# Reading a Nanobody Interface on Mouse Tldc2

The target is mouse TLD domain-containing protein 2 (Tldc2): MEDTLSGEEGEEEEEEEPAPAPAPQDPVEPQLTEASQVLGASEIKQLSLHLPPRVTGHPWSLVFCTSRDGFSLRRLYRQMEGHSGPVLLLLRDQDGQMFGAFSSSAIRLSKGFYGTGETFLFSFSPQLKVFKWTGHNSFFVKGDLDSLMMGSGSGQFGLWLDGDLYHGGSYPCATFNNEVLARREQFCIKELEAWVLS

The starting binder is a nanobody: EVQLLESGGGEVQPGGSLRLSCAASGFTFSDYDISWYRQAPGKQREWVSTIYSGGSTQYAESVKGRFTISRDNAKNTLYLQMSSLRAEDTAVYYCATDEHTLSGSTEVFQDYWGQGTLVTVKP

This is the structural model for those sequences.
């Protein structure tokens, strides 16, 4: 029964077919419907490893960006109408810092805080840091007409965006125990993108 | 009924100037942020500039230093002064605003756009 081991057939296939097969795409790499102006491919891959499993395999669809849609929170809310989430907010500020948030559901006007503990903040400085829910409160997202807040506690917010989507702020907050996401507590936005991952 | 009507488009040489106007009616003009957008042939519409109700302004990087947005609340008119025009500024220019309203205790955003005015910069 030496034929079993005539691994010659098995091995010969490998050795007699020198043409390599094309490398498959990394199955964990997300597919974007268009290029991001905020994150490059390396940053997108790093961030994708921290997303909840339920978004794996779903493309990222650009719903809003400031260069196309304008610097207006009200337009962000409008473009979010009809979407239920989840949402990835990607920001680049005027200092070139990259940071943002993952929201478990769509960005919308709200009377109070909403969302789930899947929500997190992140920054690149230049290494990716992800600030996950601490369990200390449930202040994930609050959408007002002229501001958007993610994370809160003890009078400070994790990420705050003005209605003009140009001015923003970041402080350590109890929800995420985050560091300041930008270089300084106050920042000016160069580009903001909202991506739906469903 | 909200109406926005652009005017002032036309053909100019590179380096030239144009002033666009947007006449607004049907809402309290001074209470709203109002913006210019443009769409070149075969391209997506893009934001150009916004003037906020409080008077502050923002500009797309491609037009900073060349375009000036302004408003005259007494005439309900938005303006865009364009100078140092380039071939890549050729587009249909639109003015737009959002109106926030309540509908059965639900807040609703309404999207209002003008018909557009064509600007052509010829080499």
């Amino acid at each position: 029964m030496e034929d079993t081991l005539s691994g010659e057939e098995g091995e010969e296939e490998e050795e007699e077919e020198p043409a390599p097969a094309p490398a498959p795409q990394d199955p964990v790499e997300p597919q974007l419907t268009e290029a991001s102006q905020v994150l490059g491919a390396s940053e997108i891959k790093q961030l994708s490893l921290h997303l909840p499993p339920r978004v794996t395999g779903h493309p990222w669809s650009l719903v809003f960006c400031t260069s196309r849609d304008g610097f207006s929170l009200r337009r962000l809310y409008r473009q979010m109408e009809g979407h239920s989430g989840p949402v990835l907010l990607l920001l680049r500020d005027q200092d070139g810092q990259m940071f943002g948030a993952f929201s478990s559901s769509a960005i919308r006007l709200s009377k109070g805080f909403y969302g789930t503990g899947e929500t997190f903040l992140f920054s690149f400085s230049p290494q990716l840091k992800v600030f996950k829910w601490t369990g200390h409160n449930s202040f994930f997202v609050k959408g007002d007409l002229d501001s958007l807040m993610m994370g809160s506690g003890s009078g400070q917010f994790g990420l705050w965006l003005d209605g003009d989507l140009y001015h923003g702020g970041s402080y350590p907050c109890a929800t995420f125990n985050n560091e300041v996401l930008a270089r300084r507590e106050q920042f000016c936005i160069k580009e903001l993108e909202a991506w739906v991952l469903s | 009924e909200v109406q926005l009507l652009e005017s002032g488009g036309g053909e100019v040489q590179p380096g030239g100037s144009l002033r666009l106007s947007c006449a607004a009616s049907g809402f309290t003009f001074s209470d709203y942020d109002i913006s210019w957008y443009r769409q070149a042939p075969g391209k997506q519409r893009e934001w150009v500039s916004t003037i906020y109700s409080g008077g502050s302004t923002q500009y797309a990087e491609s037009v900073k230093g060349r375009f000036t947005i302004s408003r005259d609340n007494a005439k309900n008119t938005l303006y865009l002064q364009m100078s140092s025009l380039r071939a890549e500024d050729t587009a249909v220019y639109y003015c737009a605003t959002d109106e926030h309203t309540l509908s059965g205790s639900t807040e609703v955003f309404q999207d209002y756009w003008g018909q557009g005015t064509l600007v052509t910069v010829k080499p």

The site centres on a partly helical stretch of the target from Thr66 to Glu81, which mixes charged residues with the rings of Phe71 and Tyr77. Neighbouring target loops supply Leu109, Leu145, Asp164 and Tyr166.

All structures and binding effects described here are computed predictions, not measurements. Each round mutates the parent, meaning the best design so far, and is judged against it. Residues are numbered sequentially along each chain, without an antibody numbering scheme.

## Around the three binding loops

Round 1. What does Gln58→Lys/Thr97→Trp do in the binder's CDR2 and CDR3 loops?

Result: a large predicted loss. In the parent, Gln58 rests against target Tyr166 and Thr97 grazes target Arg75. The model cannot place the variant reliably, so no contacts show whether the added charge, the added bulk or both are responsible.

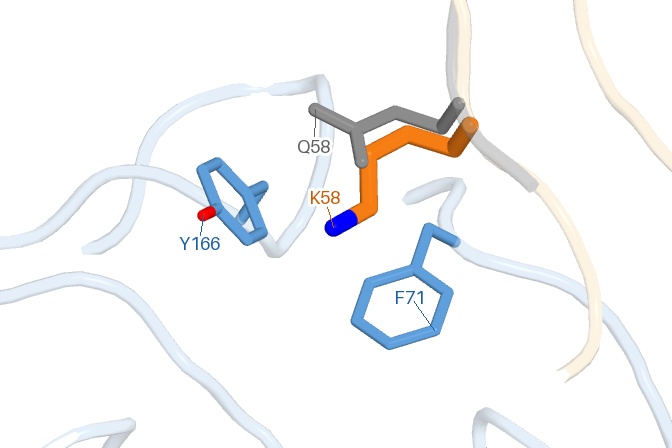
Gln58→Lys beside target Phe71 and Tyr166, with the old side chain gray, the new one orange and target residues blue. Each close-up shows one of several predicted models, with close polar atoms joined by dashes; some don't hold up in repeat predictions, and the text doesn't count them.

Round 2. How does Gln58→Asn/Gln110→Thr, which shortens two polar side chains, fare?

Result: the variant is far more likely to bind, by the model, and becomes the parent. Asn58 only brushes target Phe71 and Tyr166, while Thr110 lightly touches target Arg78, where Gln110 had no consistent partner. Binder Asp98 also stops packing against target Arg75. These modest changes do not explain the gain, and neither mutation can be credited alone.

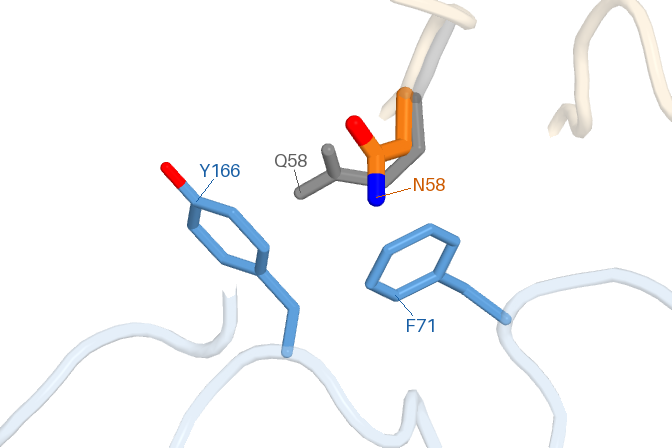
Gln58→Asn with target Phe71 and Tyr166.

Round 3. What happens with Asp33→Gln in CDR1?

Result: a large predicted loss. Asp33 has no lasting contact with the target, yet a neutral amide in its place leaves the binder without a dependable pose. The negative charge may matter near this arginine-rich site, even without direct contact.

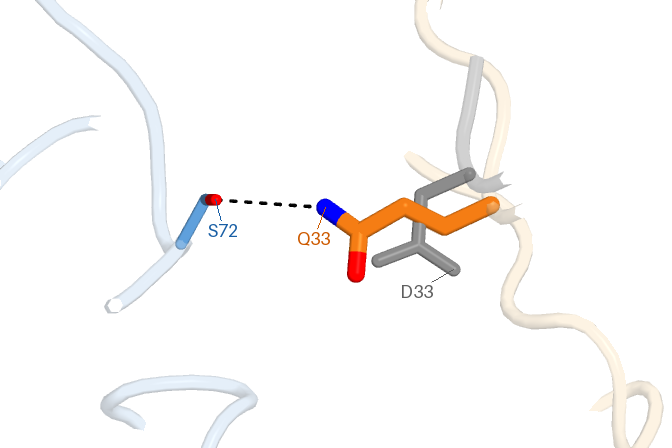
Asp33→Gln near target Ser72.

Round 4. What about Asn58→Asp/Thr110→Gln, which adds an acid and restores the original residue at 110?

Result: by the model, binding is far less likely. The binder adopts a different pose, in which Asp58 lies against target Phe139 and hydrogen-bonds to the backbone of target Ser154. The two positions give up their light contacts with target Phe71, Tyr166 and Arg78. Either mutation could contribute to the loss.

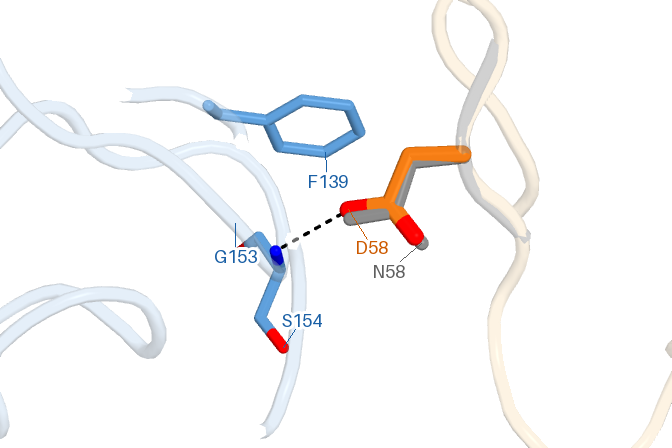
Asn58→Asp with target Phe139, Gly153 and Ser154, the parent overlaid on the variant.

## CDR3 and the target's arginines

Round 5. How does the interface respond to Ala96→Glu?

Result: probably a predicted loss, so the parent stays. Ala96 hardly reaches target Arg75, whereas Glu96 forms a salt bridge with it and binder Ser35 adds a hydrogen bond. However, binder Asp111 loses its own bridge to that arginine, which suggests that the acids compete. Binder Trp47 gains packing on target Asp69 but loses a backbone hydrogen bond to target Ser67, and binder Phe109 no longer packs against target Glu81.

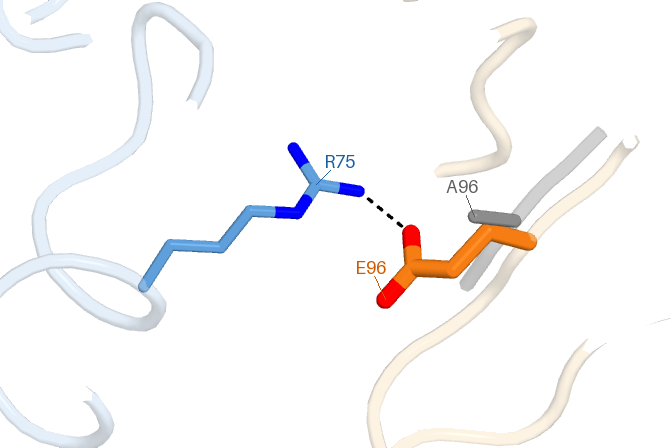
Ala96→Glu with target Arg75.

Round 6. What is the effect of Asp111→Trp?

Result: the design is far less likely to bind, by the model. Asp111 forms salt bridges with target Arg75 and Arg78, and the tryptophan variant has no trustworthy pose. A bulky, neutral ring cannot supply that charge pairing, a plausible reason for the loss.

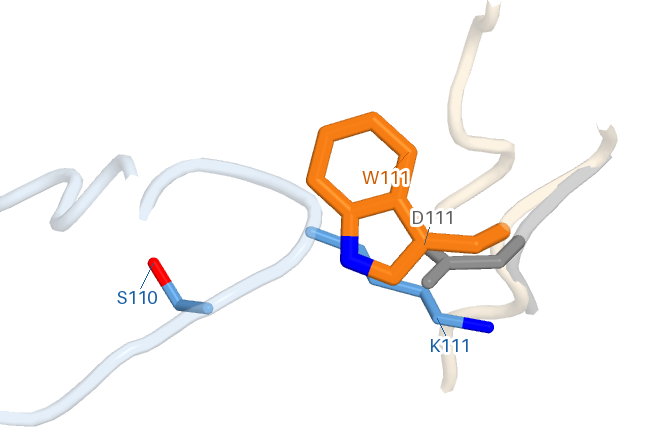
Asp111→Trp with target Ser110 and Lys111, the parent overlaid on the variant.

## CDR1, CDR2 and the target's Phe71–Ser72 loop

Round 7. What comes of lengthening a side chain with Asp33→Glu?

Result: a predicted gain, and the mutation is carried forward. Glu33 makes a hydrogen bond to target Ser72 that Asp33 lacks. The extra methylene appears to bring the acid within reach. Glutamine is similar in length but fares badly in round 3, so charge probably matters too.

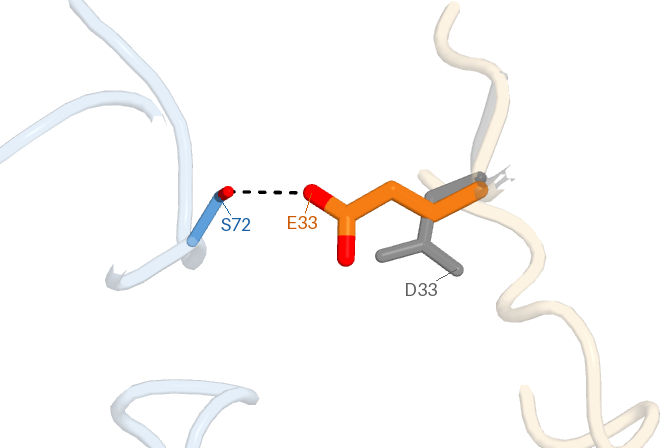
Asp33→Glu with target Ser72.

Round 8. And Glu33→Leu at the same position?

Result: the predicted loss is large. Leucine's side chain cannot hydrogen-bond to target Ser72, and the model finds no convincing placement for the binder. Both neutral residues tried here fall well behind their acidic parents, which supports a role for the charge.

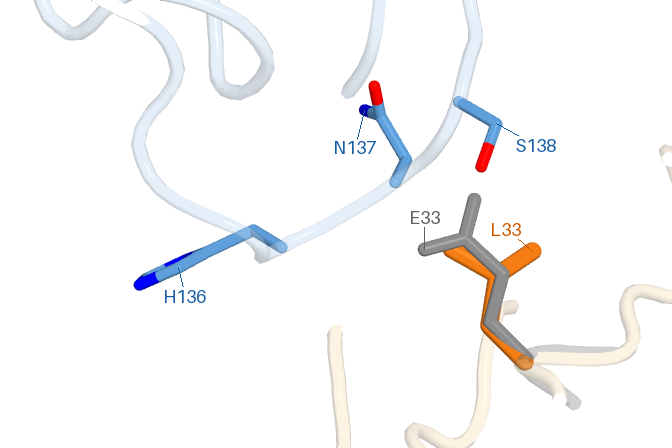
Glu33→Leu with target His136, Asn137 and Ser138, the parent overlaid on the variant.

Round 9. How does Tyr52→Arg play out in CDR2?

Result: binding becomes far less likely, by the model. Tyr52 hydrogen-bonds to the backbone of target Phe71 and leans on target Asp164. Arg52 still meets Asp164, but bridges to target Asp146 and bonds to the backbone of target Gly163.

The pose shifts as well. Target Arg75 picks up binder Glu33 and Ser35 but loses its bridge to binder Asp98, while binder Tyr37 and Phe109 each lose some packing. The new charge pairs seem a poor trade for the parent's arrangement.

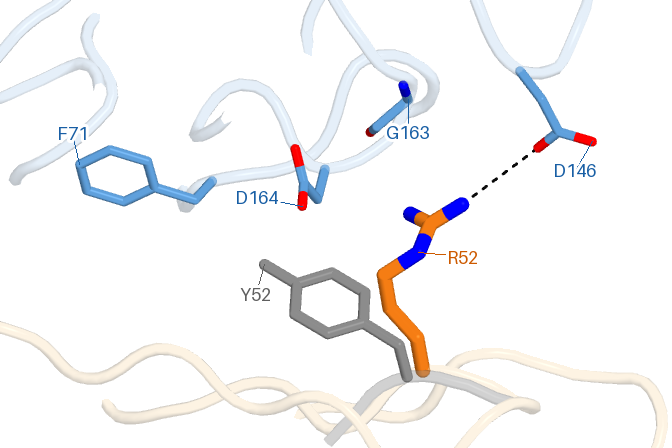
Tyr52→Arg among target Phe71, Asp146, Gly163 and Asp164.

## CDR3 and the target's leucine patch

Round 10. What does His100→Phe change?

Result: predicted binding is about the same, and the parent stays. His100 sits against target Leu109 and Leu145. Phe100 keeps only the Leu109 contact, and binder Phe109 loses its packing on target Arg74. A more hydrophobic ring is apparently not enough to help.

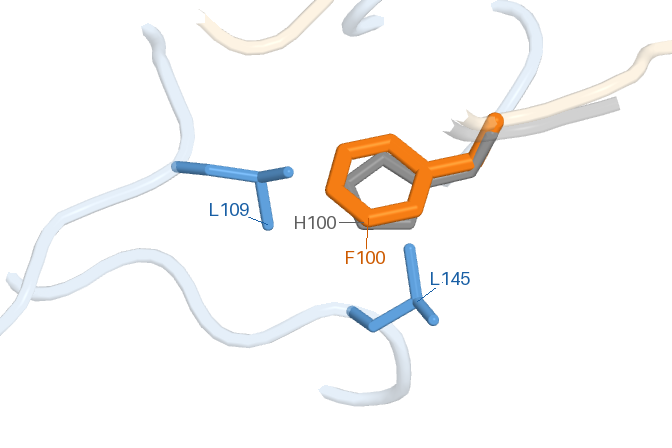
His100→Phe beside target Leu109 and Leu145.

Round 11. How does His100→Tyr compare?

Result: a slight predicted gain, making this the new parent. Like histidine, Tyr100 contacts both target Leu109 and Leu145. A larger ring that retains a polar group may fit this patch a little better, though the contacts reveal no specific cause.

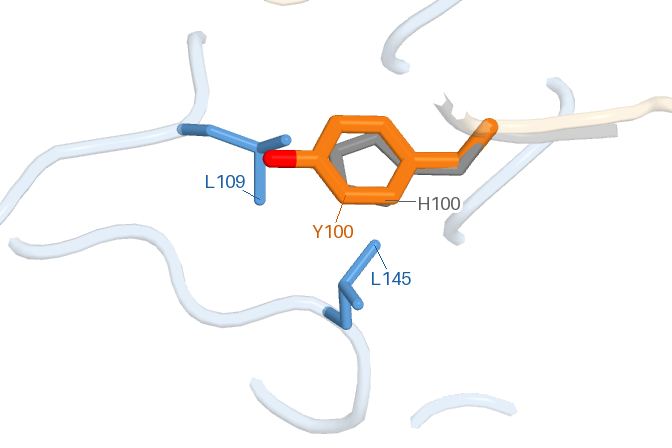
His100→Tyr beside target Leu109 and Leu145.

Round 12. What follows from Phe109→Ser?

Result: the variant is less likely to bind, by the model. Phe109 nestles among target Arg74, Tyr77, Arg78, Leu109 and Leu145. Ser109 exchanges that packing for hydrogen bonds to target Arg78 and Glu81. Elsewhere in the binder, Asp98 and Tyr100 gain contacts while Tyr37 and Glu107 lose some. The new polar bonds probably cannot repay the loss of a ring covering so much nonpolar surface.

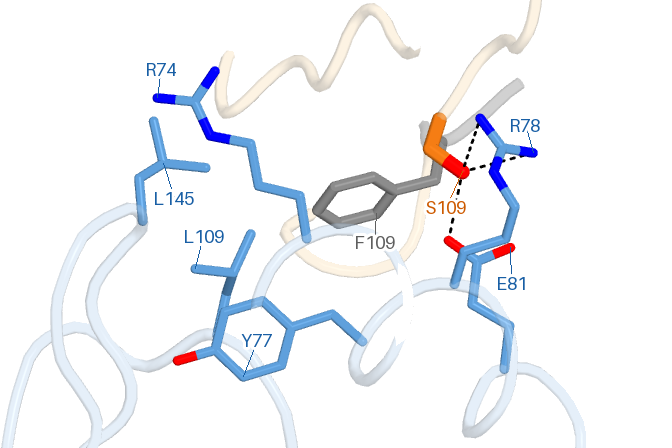
Phe109→Ser among target Arg74, Tyr77, Arg78, Glu81, Leu109 and Leu145.

## CDR3 along the target's Arg75–Glu81 stretch

Round 13. What happens when Asp98→Glu/Asp111→Glu lengthens two acids?

Result: a predicted loss. The salt bridges survive, with both positions reaching target Arg75 and Glu111 also reaching target Arg78. Glu98 even adds a bond to the Arg75 backbone. But binder Phe109 loses its backbone hydrogen bond to target Glu81, and packing on target Asp69 passes from binder Tyr37 to Trp47. The extra length may nudge neighbouring contacts out of place, although the two mutations cannot be separated.

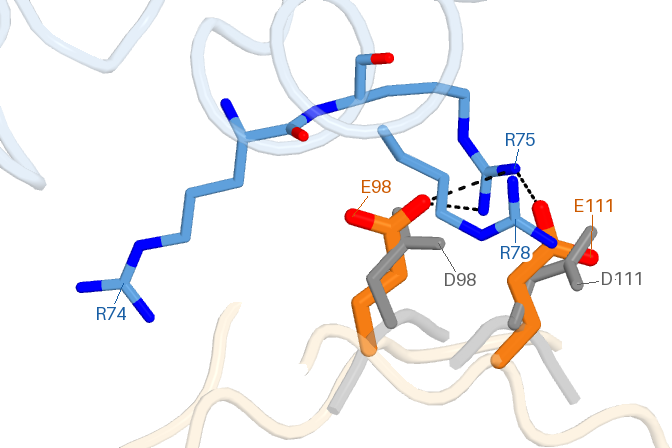
Asp98→Glu/Asp111→Glu with target Arg74, Arg75 and Arg78.

Round 14. What does Val108→Tyr do?

Result: the design is slightly more likely to bind, by the model, and the mutation is kept. Valine and tyrosine both merely skim target Glu81, so the contacts leave this small gain unexplained.

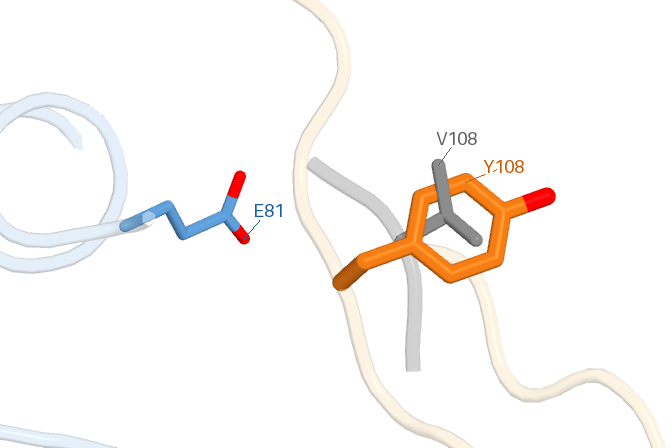
Val108→Tyr near target Glu81.

## The whole interface

The best design carries Asp33→Glu/Gln58→Asn/His100→Tyr/Val108→Tyr/Gln110→Thr. It shows a large predicted gain over the start, and its interface is modelled with confidence.

Its sequence is: EVQLLESGGGEVQPGGSLRLSCAASGFTFSDYEISWYRQAPGKQREWVSTIYSGGSTNYAESVKGRFTISRDNAKNTLYLQMSSLRAEDTAVYYCATDEYTLSGSTEYFTDYWGQGTLVTVKP

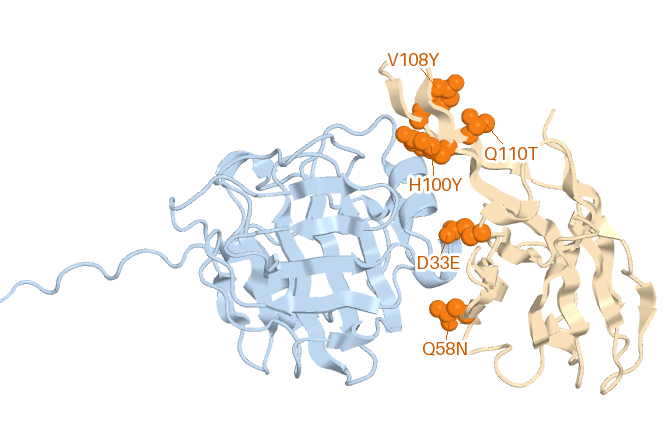
The final complex, with the target pale blue, the binder pale orange and side chains that differ from the start as orange spheres.

The predictions favor acids of particular lengths on the binder: glutamate at 33 to reach target Ser72, and aspartates at 98 and 111 to pair with target Arg75 and, for Asp111, Arg78.

They also favor aromatic rings. Binder Phe109 spans the target's helix and leucine patch, binder Tyr52 bonds to the target's Phe71 backbone, and tyrosines at 100 and 108 each add a little. Asn58 and Thr110 are favored as a pair. In the framework, Tyr37, Gln44 and Trp47 hold the target's Ser67–Phe71 stretch, though no round tests them.

The modelled outcomes argue against neutral residues at binder position 33, arginine at 52, serine at 109, tryptophan at 111, lengthening Asp98 and Asp111 together, and probably another acid at 96. They also disfavor the pairs Lys58/Trp97 and Asp58/Gln110. On this surface, a new salt bridge is not expected to help if it displaces well-placed contacts.